The starting design was a 117-residue nanobody that sat against a loop-rich face of its target, a signal transduction protein with CBS domains from Thermoprotei. All structures and binding outcomes here were computed, and none was measured in an experiment.

Target sequence: MYVVRKVGELIKREPVTVSPSTSIRDAVKLMNERNVGSVVITDPEGRVLGIFTERDLVRVIAGDISLDSDIGSVMTKNPVVVFEEDPVSKAVTIMAERRIRHLPVVTRRGTLRGVITARDITETFKKYLDELGDVGD

Starting nanobody: QVQLQESGGGLVEAGGSLRLSCLGSGLISSLTWMGWFRQAPGKEREFVASIIGSGGFTNYADSVKGRFTISRDNAKNTVYLQMSSLKPEDTAVYYCAGGLRSKSYVWGQGTQVTVSS

Here is the predicted structure of the unmutated complex.
């Protein structure tokens, strides 16, 4: 079952990205404006350098780190990624074992294709169950 | 406005060393991320190395790990790429890049490195 779909098929929107020199404040404003729980930090060719999540913001605030600081100084560097051709089961395993909710998805060339979240996986699975319908109907 | 200019390229025999420099004509110290890329004839530009901050976090392409070292000297507004154990496959134009606040990047003009067998 979980080997039926590829990770790339779960991507529903363009990834929200910033540069490493973007301030934490501006990154958080973008997260709010785009209604996302994370941003991916990329290089000029779209290669993943890091990820910054709402959980990272908790640590920034708790540590009294200035929001004017560059996001590259506080991002999770070299995050675990998956390829768009990987099975969804691999992404689920990584999220569970690493206790992460946001997973960057890359192309075979290593460029950012999107982000999948634990919510995306849950919502996709629920939609599948709904489409099977009620057999008793 | 930050502008970048590479230097230090040239012709070198396999096994040799070169040090590339990337001089900034601006506040290079305001760029948290700096990187080196290269492009061989007929190939796509590829990542070589990057450095974040004053040198605490570096990344390297697998093909250059252990042979190349990136560093920066903010007092001189310069980023370096020390290349050793050079191979013919390292022949390319090398570009310096820096990340700007607005999700854009500044690029240098490139410097040619040619490694003869």
């Amino acid at each position: 079952m979980y080997v039926v779909r590829k990770v790339g098929e779960l991507i529903k929107r363009e990834p929200v990205t910033v540069s490493p020199s973007t301030s934490i404040r501006d990154a958080v404003k973008l997260m709010n404006e785009r209604n996302v729980g994370s941003v991916v930090i990329t290089d000029p060719e779209g290669r993943v350098l890091g990820i910054f999540t709402e959980r990272d913001l908790v640590r920034v605030i708790a540590g009294d780190i200035s929001l004017d600081s560059d996001i590259g100084s506080v991002m999770t560097k070299n995050p675990v990624v998956v390829f768009e051709e990987d099975p969804v089961s691999k992404a689920v395993t990584i999220m569970a074992e690493r206790r992460i909710r946001h997973l960057p998805v890359v192309t075979r060339r290593g460029t950012l294709r999107g982000v999948i979240t634990a919510r995306d996986i849950t919502e996709t699975f629920k939609k599948y169950l709904d489409e099977l319908g009620d057999v008793g109907d | 406005q930050v502008q970048l200019q590479e230097s230090g390229g040239g012709l070198v025999e396999a096994g040799g060393s070169l040090r590339l420099s990337c001089l900034g004509s601006g506040l290079i110290s305001s760029l948290t991320w700096m990187g080196w890329f290269r492009q061989a004839p007929g190939k796509e530009r590829e990542f070589v190395a990057s450095i974040i901050g004053s040198g605490g976090f570096t990344n390297y392409a697998d093909s250059v790990k252990g042979r190349f070292t990136i560093s920066r000297d903010n007092a001189k507004n310069t980023v370096y790429l020390q290349m050793s154990s050079l191979k013919p496959e390292d022949t390319a134009v090398y570009y310096c890049a820096g990340g700007l606040r607005s999700k854009s990047y500044v690029w240098g003009q490139g410097t040619q490195v040619t490694v003869s067998s």

Residues are numbered sequentially along each chain, not by an antibody scheme. From CDR1, Trp33 lay against target Pro20, Asp43, Pro44 and Leu49. The nanobody's Phe37, Tyr105 and Trp107 also gathered around target Pro44. CDR3 followed the target from Thr17 to Ser21, while CDR2 reached target Lys77 and Asn78. Salt bridges joined the nanobody's Glu44, Arg45 and Arg101 to target Arg109, Glu45 and Asp70, respectively.

Each variant was built on the running best, initially this design, and compared with it. Swaps were always in the nanobody.

## Variant 1: F57Y/K103P

The F57Y/K103P variant was predicted to bind more weakly than the start and was dropped. Phe57 in CDR2 had rested on target Lys77, while Lys103 in CDR3 had touched target Val18 and hydrogen-bonded to the backbone of target Thr17. The variant had no reliable placement, so its contacts were unknown. Proline cannot donate a hydrogen bond and restricts a loop's shape, but the hydroxyl added at 57 may also have contributed.

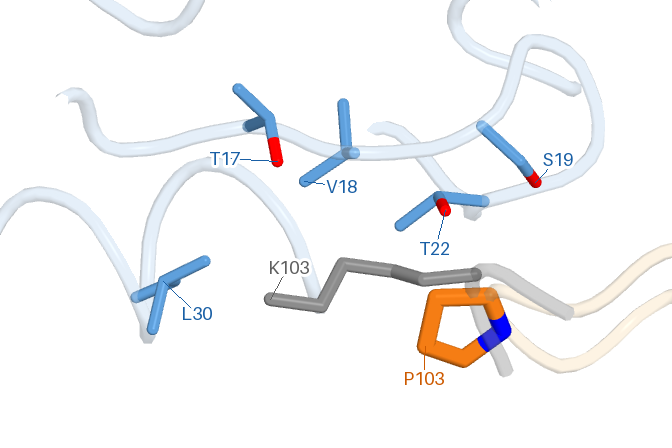
K103P near target Thr17, Val18 and Ser19, with the old side chain in gray, the new one in orange and target residues in blue. Dashes in these pictures mark polar contacts in a single prediction; only those that persist from model to model count as bonds in the text.

## Variant 2: N59K/R101K

Predicted binding was also weaker with N59K/R101K, leaving the start in place. Asn59 in CDR2 had formed a hydrogen bond with target Asn78, and Arg101 in CDR3 had paired with target Asp70. The new complex was too uncertain to read. Lysine at 101 kept the charge but lacked arginine's broad hydrogen-bonding tip, and lysine at 59 may have brought a positive charge too near target Lys77.

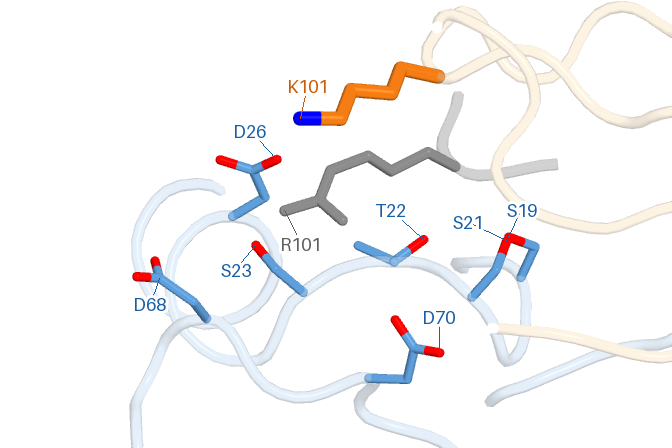
R101K beside target Ser21, Asp68 and Asp70.

## Variant 3: G99V/R101D

The CDR3 swaps G99V/R101D were predicted to weaken binding, and neither was kept. Gly99 had used its backbone to hydrogen-bond with target Ser21, close to the Arg101 salt bridge. No dependable arrangement emerged for the variant. Aspartate at 101 would be expected to repel target Asp70, and a branched valine might have crowded the loop, but their effects could not be separated.

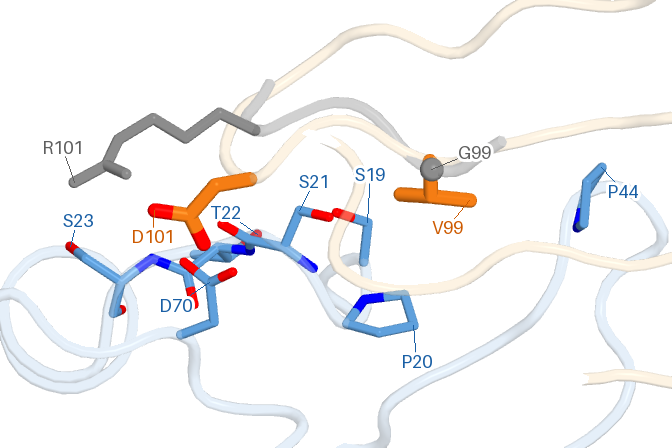
G99V/R101D laid onto the earlier design's pose, near target Ser19, Ser21 and Asp70.

## Variant 4: T32S/G55D

With T32S/G55D, the nanobody was predicted to bind more tightly, and this became the running best. Thr32 in CDR1 had touched and hydrogen-bonded to target Ser21 and Asp70. The smaller Ser32 lost the bond to Asp70 but stayed against it, kept its own backbone bond to Ser21, and added bonds to that serine and to the target backbone at Pro20 and Ser21.

In CDR2, Gly55 had made no lasting contact, whereas Asp55 formed a salt bridge with target Lys77. The nanobody's Ile52 also settled against that lysine. Both swaps offered plausible gains, so neither could take sole credit.

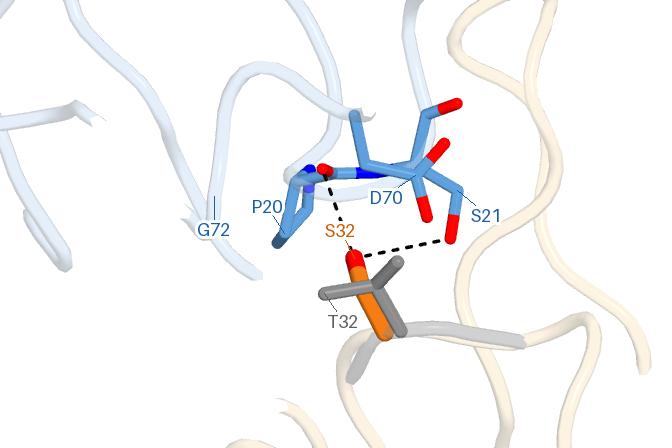
T32S with target Pro20, Ser21, Asp70 and Gly72.

## Variant 5: L100P

The single CDR3 swap L100P gave weaker predicted binding and was discarded. Leu100 had held target Ser19 through a backbone hydrogen bond. Proline removes the backbone NH and limits the angles a chain can adopt, so it may have disrupted that bond or bent the loop away. The modelled complex was not reliable enough to tell.

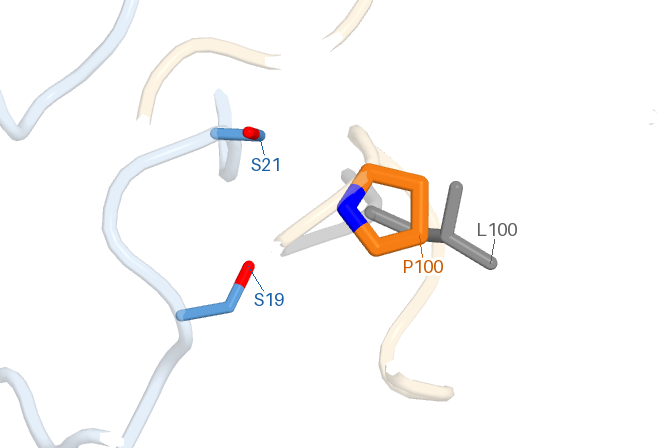
L100P next to target Ser19 and Ser21.

## Variant 6: W33L/K103V

Combining W33L with K103V was predicted to weaken binding greatly, so the running best stood. Trp33 had covered target Pro20, Asp43, Pro44 and Leu49, and Lys103 had reached target Thr17 and Val18. The variant could not be placed with confidence. Leucine offers less surface than tryptophan, and valine has neither lysine's reach nor its amino group, so both sites may have suffered.

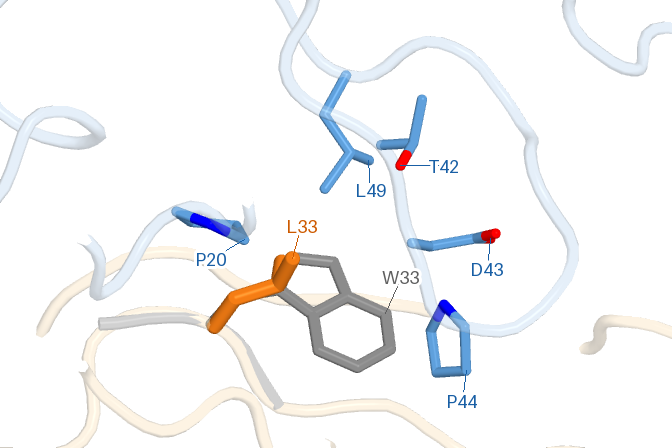
W33L overlaid on the earlier design's pose, among target Pro20, Asp43, Pro44 and Leu49.

## Variant 7: A97I/Y105W

Predicted binding was essentially unchanged by A97I/Y105W, and these CDR3 swaps were not carried forward. Position 97 only grazed target Pro44, whether alanine or isoleucine. Tyr105 had lain against target Ser19, Asp43 and Pro44 and hydrogen-bonded to the target backbone at Thr42 and Asp43. Trp105 lost those bonds but extended the packing to target Pro20 and Thr42. The broader ring may have made up for the missing polar contacts.

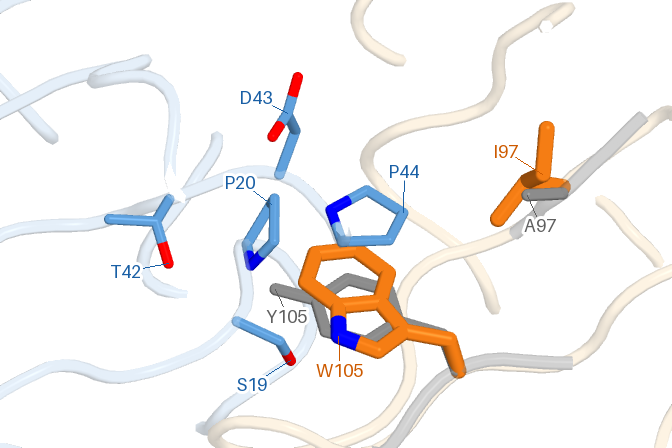
A97I/Y105W with target Ser19, Pro20, Thr42, Asp43 and Pro44.

## Variant 8: S32P/S54I

S32P/S54I was predicted to bind more weakly than the running best and was set aside. Ser32 had made hydrogen bonds at target Pro20 and Ser21, while Ser54 in CDR2 had merely brushed target Ser73. Proline has neither serine's hydroxyl nor its backbone NH, which made position 32 the likelier cause. Without a trustworthy structure or separate swaps, that remained an inference.

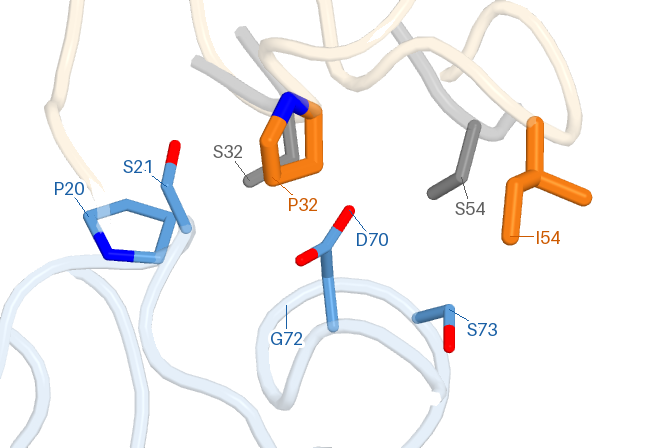
S32P/S54I near target Pro20, Ser21, Asp70 and Ser73.

## Variant 9: I52L

On its own, I52L was predicted to strengthen binding, and it joined T32S/G55D in the running best. Ile52 in CDR2 had leaned on target Lys77, and Leu52 kept that contact while also reaching target Met75. Leucine is the same size as isoleucine but branches farther from the backbone, which probably suited the methionine and the nonpolar stem of the lysine. The gain came despite the loss of a backbone hydrogen bond between Arg101 and target Thr22.

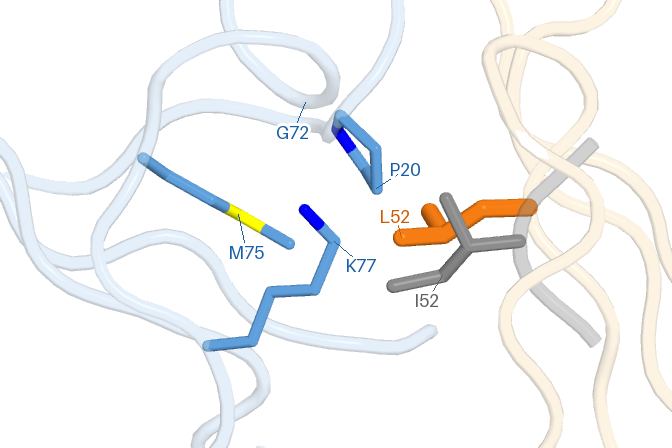
I52L beside target Met75 and Lys77.

## Variant 10: W33L

Tried alone, W33L made predicted binding far weaker and was rejected. Tryptophan had spanned the patch from target Pro20 to Pro44 and Leu49, and with leucine the nanobody found no well-defined position. This swap was therefore enough for a large loss without any change at 103. Flat aromatic rings fit well against proline rings, and leucine probably could not supply a comparable face.

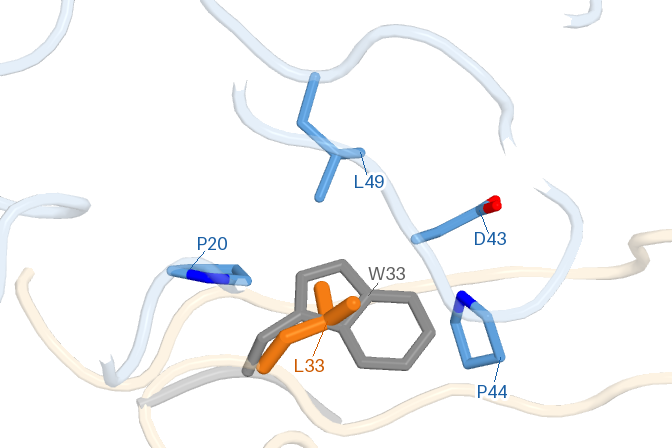
W33L with target Pro20, Asp43, Pro44 and Leu49.

## Variant 11: F57Q

The CDR2 swap F57Q was predicted to weaken binding, so phenylalanine stayed. Phe57 had contacted both Lys77 and Asn78 on the target in the running best, but Gln57 touched only Lys77. A flexible, polar side chain apparently covered this loop less well than a rigid ring, and it gained no hydrogen bond in return.

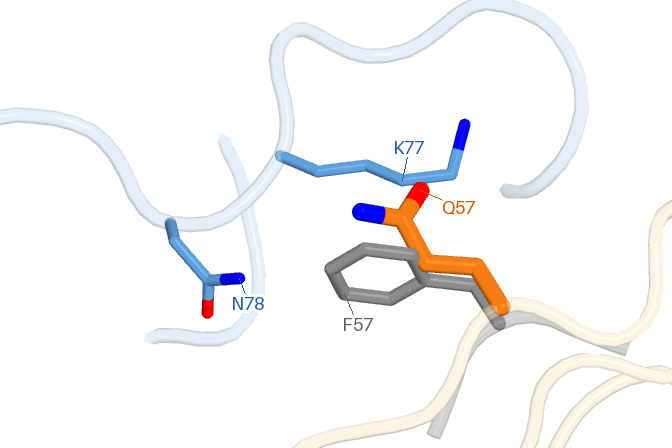
F57Q alongside target Lys77 and Asn78.

## Variant 12: L100S/K103W

The nanobody carrying L100S/K103W was predicted to bind more weakly and went no further. Ser100 preserved the backbone hydrogen bond that leucine had made with target Ser19. Trp103 still touched target Val18 and spread onto target Thr22, Asp26 and Leu30, but lost lysine's bond to the backbone of target Thr17. Wider contact was not enough here. Losing a positive charge near Asp26 may have mattered, as may some effect of serine on the loop.

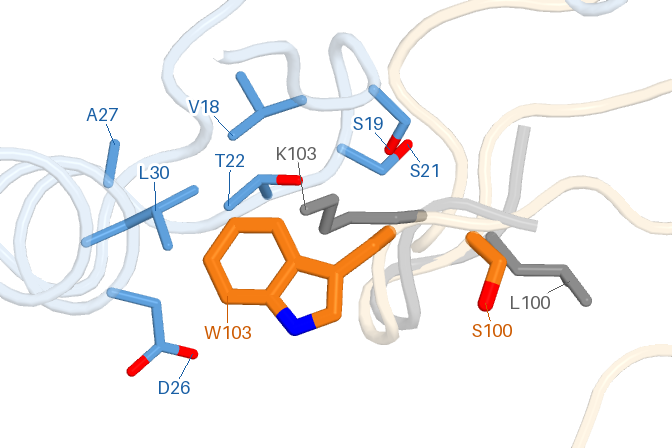
L100S/K103W among target Val18, Ser19, Thr22, Asp26 and Leu30.

## Variant 13: Y105N

Predicted binding was much weaker after Y105N, and tyrosine was retained. Its ring had rested on target Ser19, Asp43 and Pro44, with a hydrogen bond to the backbone of target Thr42. The asparagine variant yielded no credible binding geometry. Since tryptophan had been tolerated here alongside A97I, the position seemed to need a large aromatic surface more than a polar group.

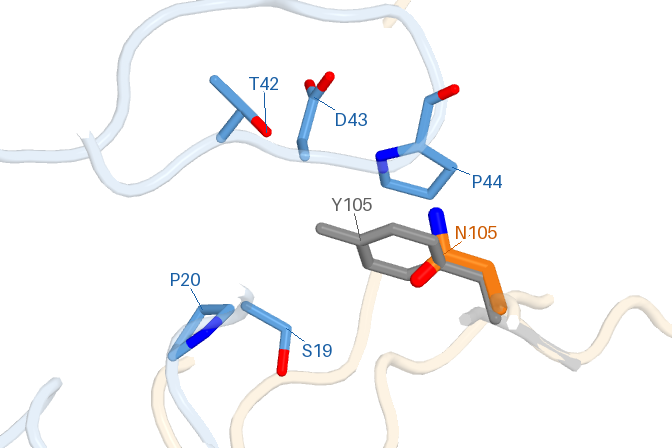
Y105N laid onto the earlier design's pose, near target Ser19, Thr42, Asp43 and Pro44.

## Variant 14: S32I/W33I

The neighbouring CDR1 swaps S32I/W33I were predicted to weaken binding sharply and were not adopted. Ser32 had hydrogen-bonded to the target backbone at Pro20 and Ser21, and Trp33 had covered the adjacent patch around target Pro44. Where the isoleucines would sit was unresolved. Losing the ring at 33 could explain the result, as with W33L, though losing the hydroxyl at 32 may have added to it.

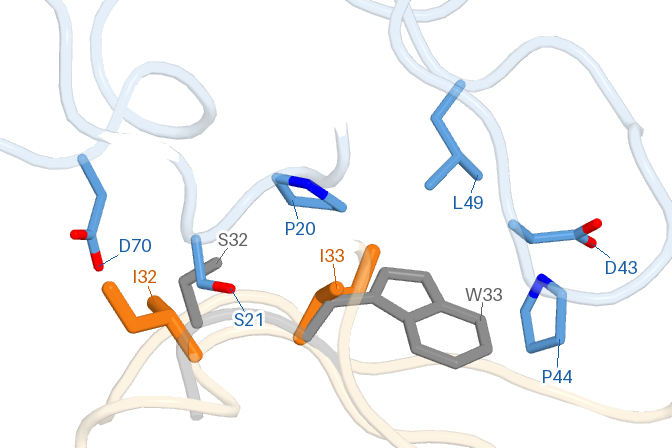
S32I/W33I overlaid on the earlier design's pose, with target Pro20, Ser21, Pro44 and Asp70.

## Variant 15: W33Y/G99D

W33Y/G99D was predicted to bind far more tightly and became the running best. Tyr33 touched the same target residues as tryptophan had: Pro20, Asp43, Pro44 and Leu49. Gly99 had offered only a backbone bond to target Ser21. Asp99 hydrogen-bonded to target Ser19 and Ser21, including the backbone of Ser21, and nestled against target Pro20 and Ser21.

Nearby, Ser32 traded its bonds to the target backbone and its packing against target Asp70 for a hydrogen bond to that aspartate. Ala97 gained contact with target Pro44, and Trp107 with target Glu45. A carboxylate readily accepts hydrogen bonds from serine hydroxyls and backbone NH groups, so Asp99 was a plausible source of the gain, although neither swap was tested alone.

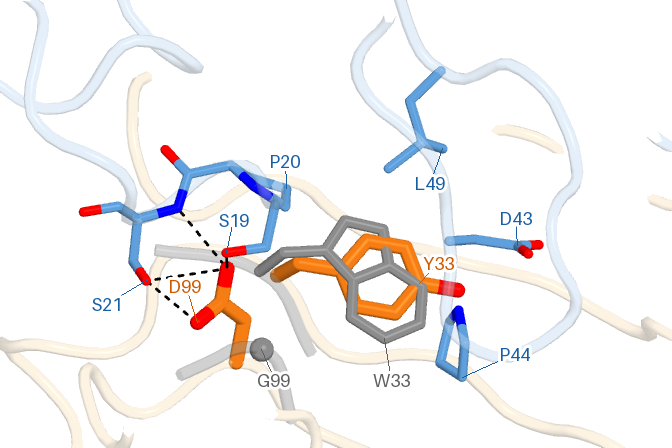
W33Y/G99D with target Ser19, Pro20, Ser21, Pro44 and Leu49.

## Variant 16: Y33W/D99Y

With Y33W/D99Y, predicted binding was far weaker, so Tyr33 and Asp99 remained. The restored tryptophan met the same target residues as Tyr33. Tyr99 lay against target Ser19, Pro20 and Asp43 but made none of aspartate's hydrogen bonds. Ser32 also lost its bond to target Asp70, Ala97 its contact with target Pro44, and Tyr105 its contact with target Ser19. This suggested that a bulky ring at 99 disturbed a closely fitted polar site, though the change at 33 could have contributed.

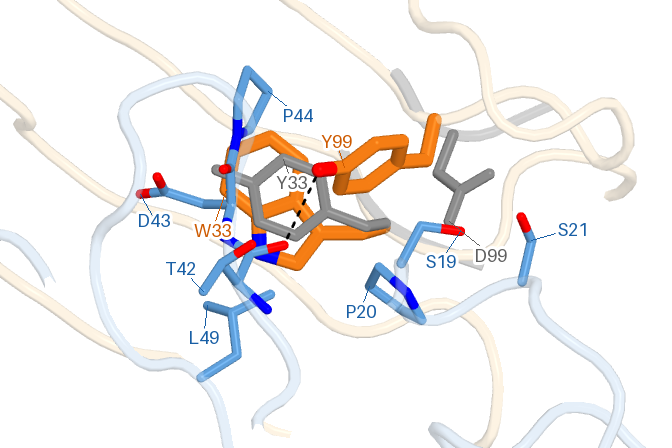
Y33W/D99Y near target Ser19, Pro20, Ser21, Asp43 and Pro44.

## Variant 17: L31F

The CDR1 swap L31F was predicted to strengthen binding and was added to the running best. Neither leucine nor phenylalanine at 31 touched the target consistently, so direct contacts did not explain the gain. Elsewhere, the backbone of Lys103 gained hydrogen bonds to target Ser19 and Ser21, while Phe57 lost touch with target Asn78. The ring may have acted indirectly by adjusting how the loops sat.

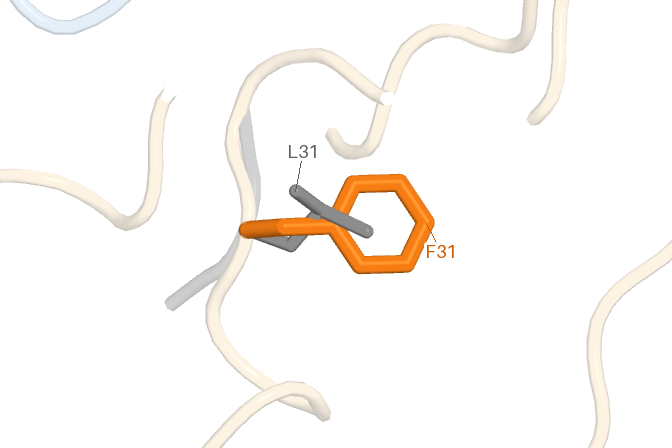
L31F, with no target residue close enough to be drawn.

## Variant 18: S54A/D99L

The S54A/D99L variant was predicted to bind much more weakly and was dropped. Ser54 had rested against target Ser73, and Asp99 had hydrogen-bonded to target Ser19 and Ser21. The new placement was too doubtful to assign contacts. Leucine resembles aspartate in shape, but its side chain cannot accept hydrogen bonds, which pointed to position 99 without ruling out a cost from S54A.

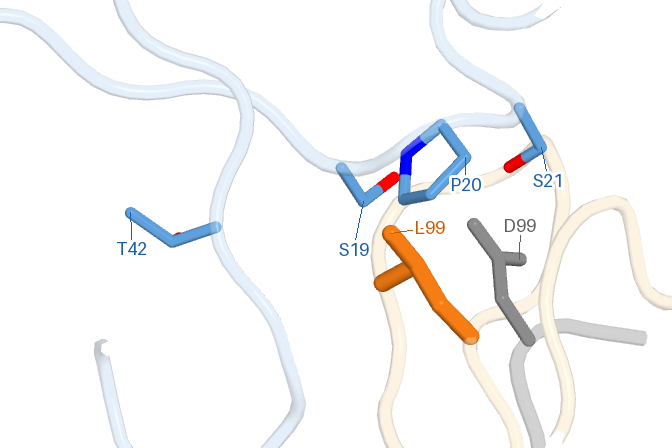
D99L laid onto the earlier design's pose, beside target Ser19, Pro20, Ser21 and Thr42.

## The final design

The best design overall was variant 17, which carried L31F/T32S/W33Y/I52L/G55D/G99D. It was predicted to bind far more tightly than the start, and its interface was modelled with confidence.

Final nanobody: QVQLQESGGGLVEAGGSLRLSCLGSGLISSFSYMGWFRQAPGKEREFVASILGSDGFTNYADSVKGRFTISRDNAKNTVYLQMSSLKPEDTAVYYCAGDLRSKSYVWGQGTQVTVSS

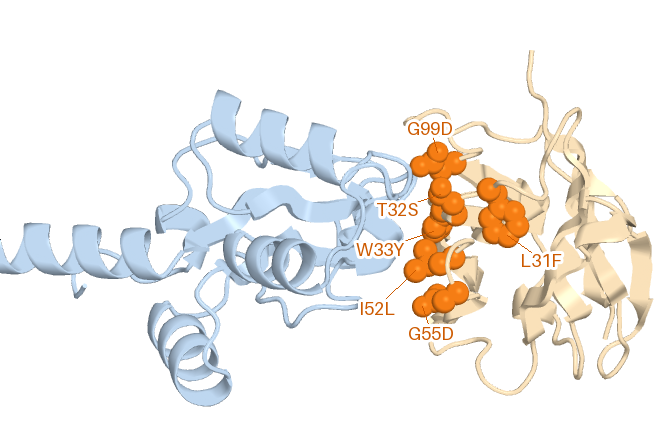
The whole final complex, with the target in pale blue, the nanobody in pale orange and side chains that differ from the start as orange spheres.

## What this target wants from a binder

The predictions favored aromatic side chains at nanobody positions 33 and 105, over the patch around target Pro20 and Pro44. Tyrosine or tryptophan served at either, with Phe37 and Trp107 alongside. Next to that patch, they favored small hydrogen-bonding residues: Asp99 for target Ser19 and Ser21, and Ser32 by target Ser21 and Asp70. Each arrived with a second swap, so their individual roles were inferred.

Around target Lys77, the preferred combination was Leu52 and Phe57 for packing, with Asp55 supplying the opposite charge. The best design also kept Arg101 and Lys103 paired with target Asp70 and Asp26, along with framework salt bridges that were never varied. Phenylalanine was favored at 31 despite having no steady contact.

The largest predicted losses in binding came in variants that removed the ring at 33 or 105, or replaced Asp99 with leucine or tyrosine. The predictions also disfavored variants with proline at 32, 100 or 103, all positions that hydrogen-bonded to the target, and those that replaced Arg101 or Lys103, although only L100P among these was tested alone.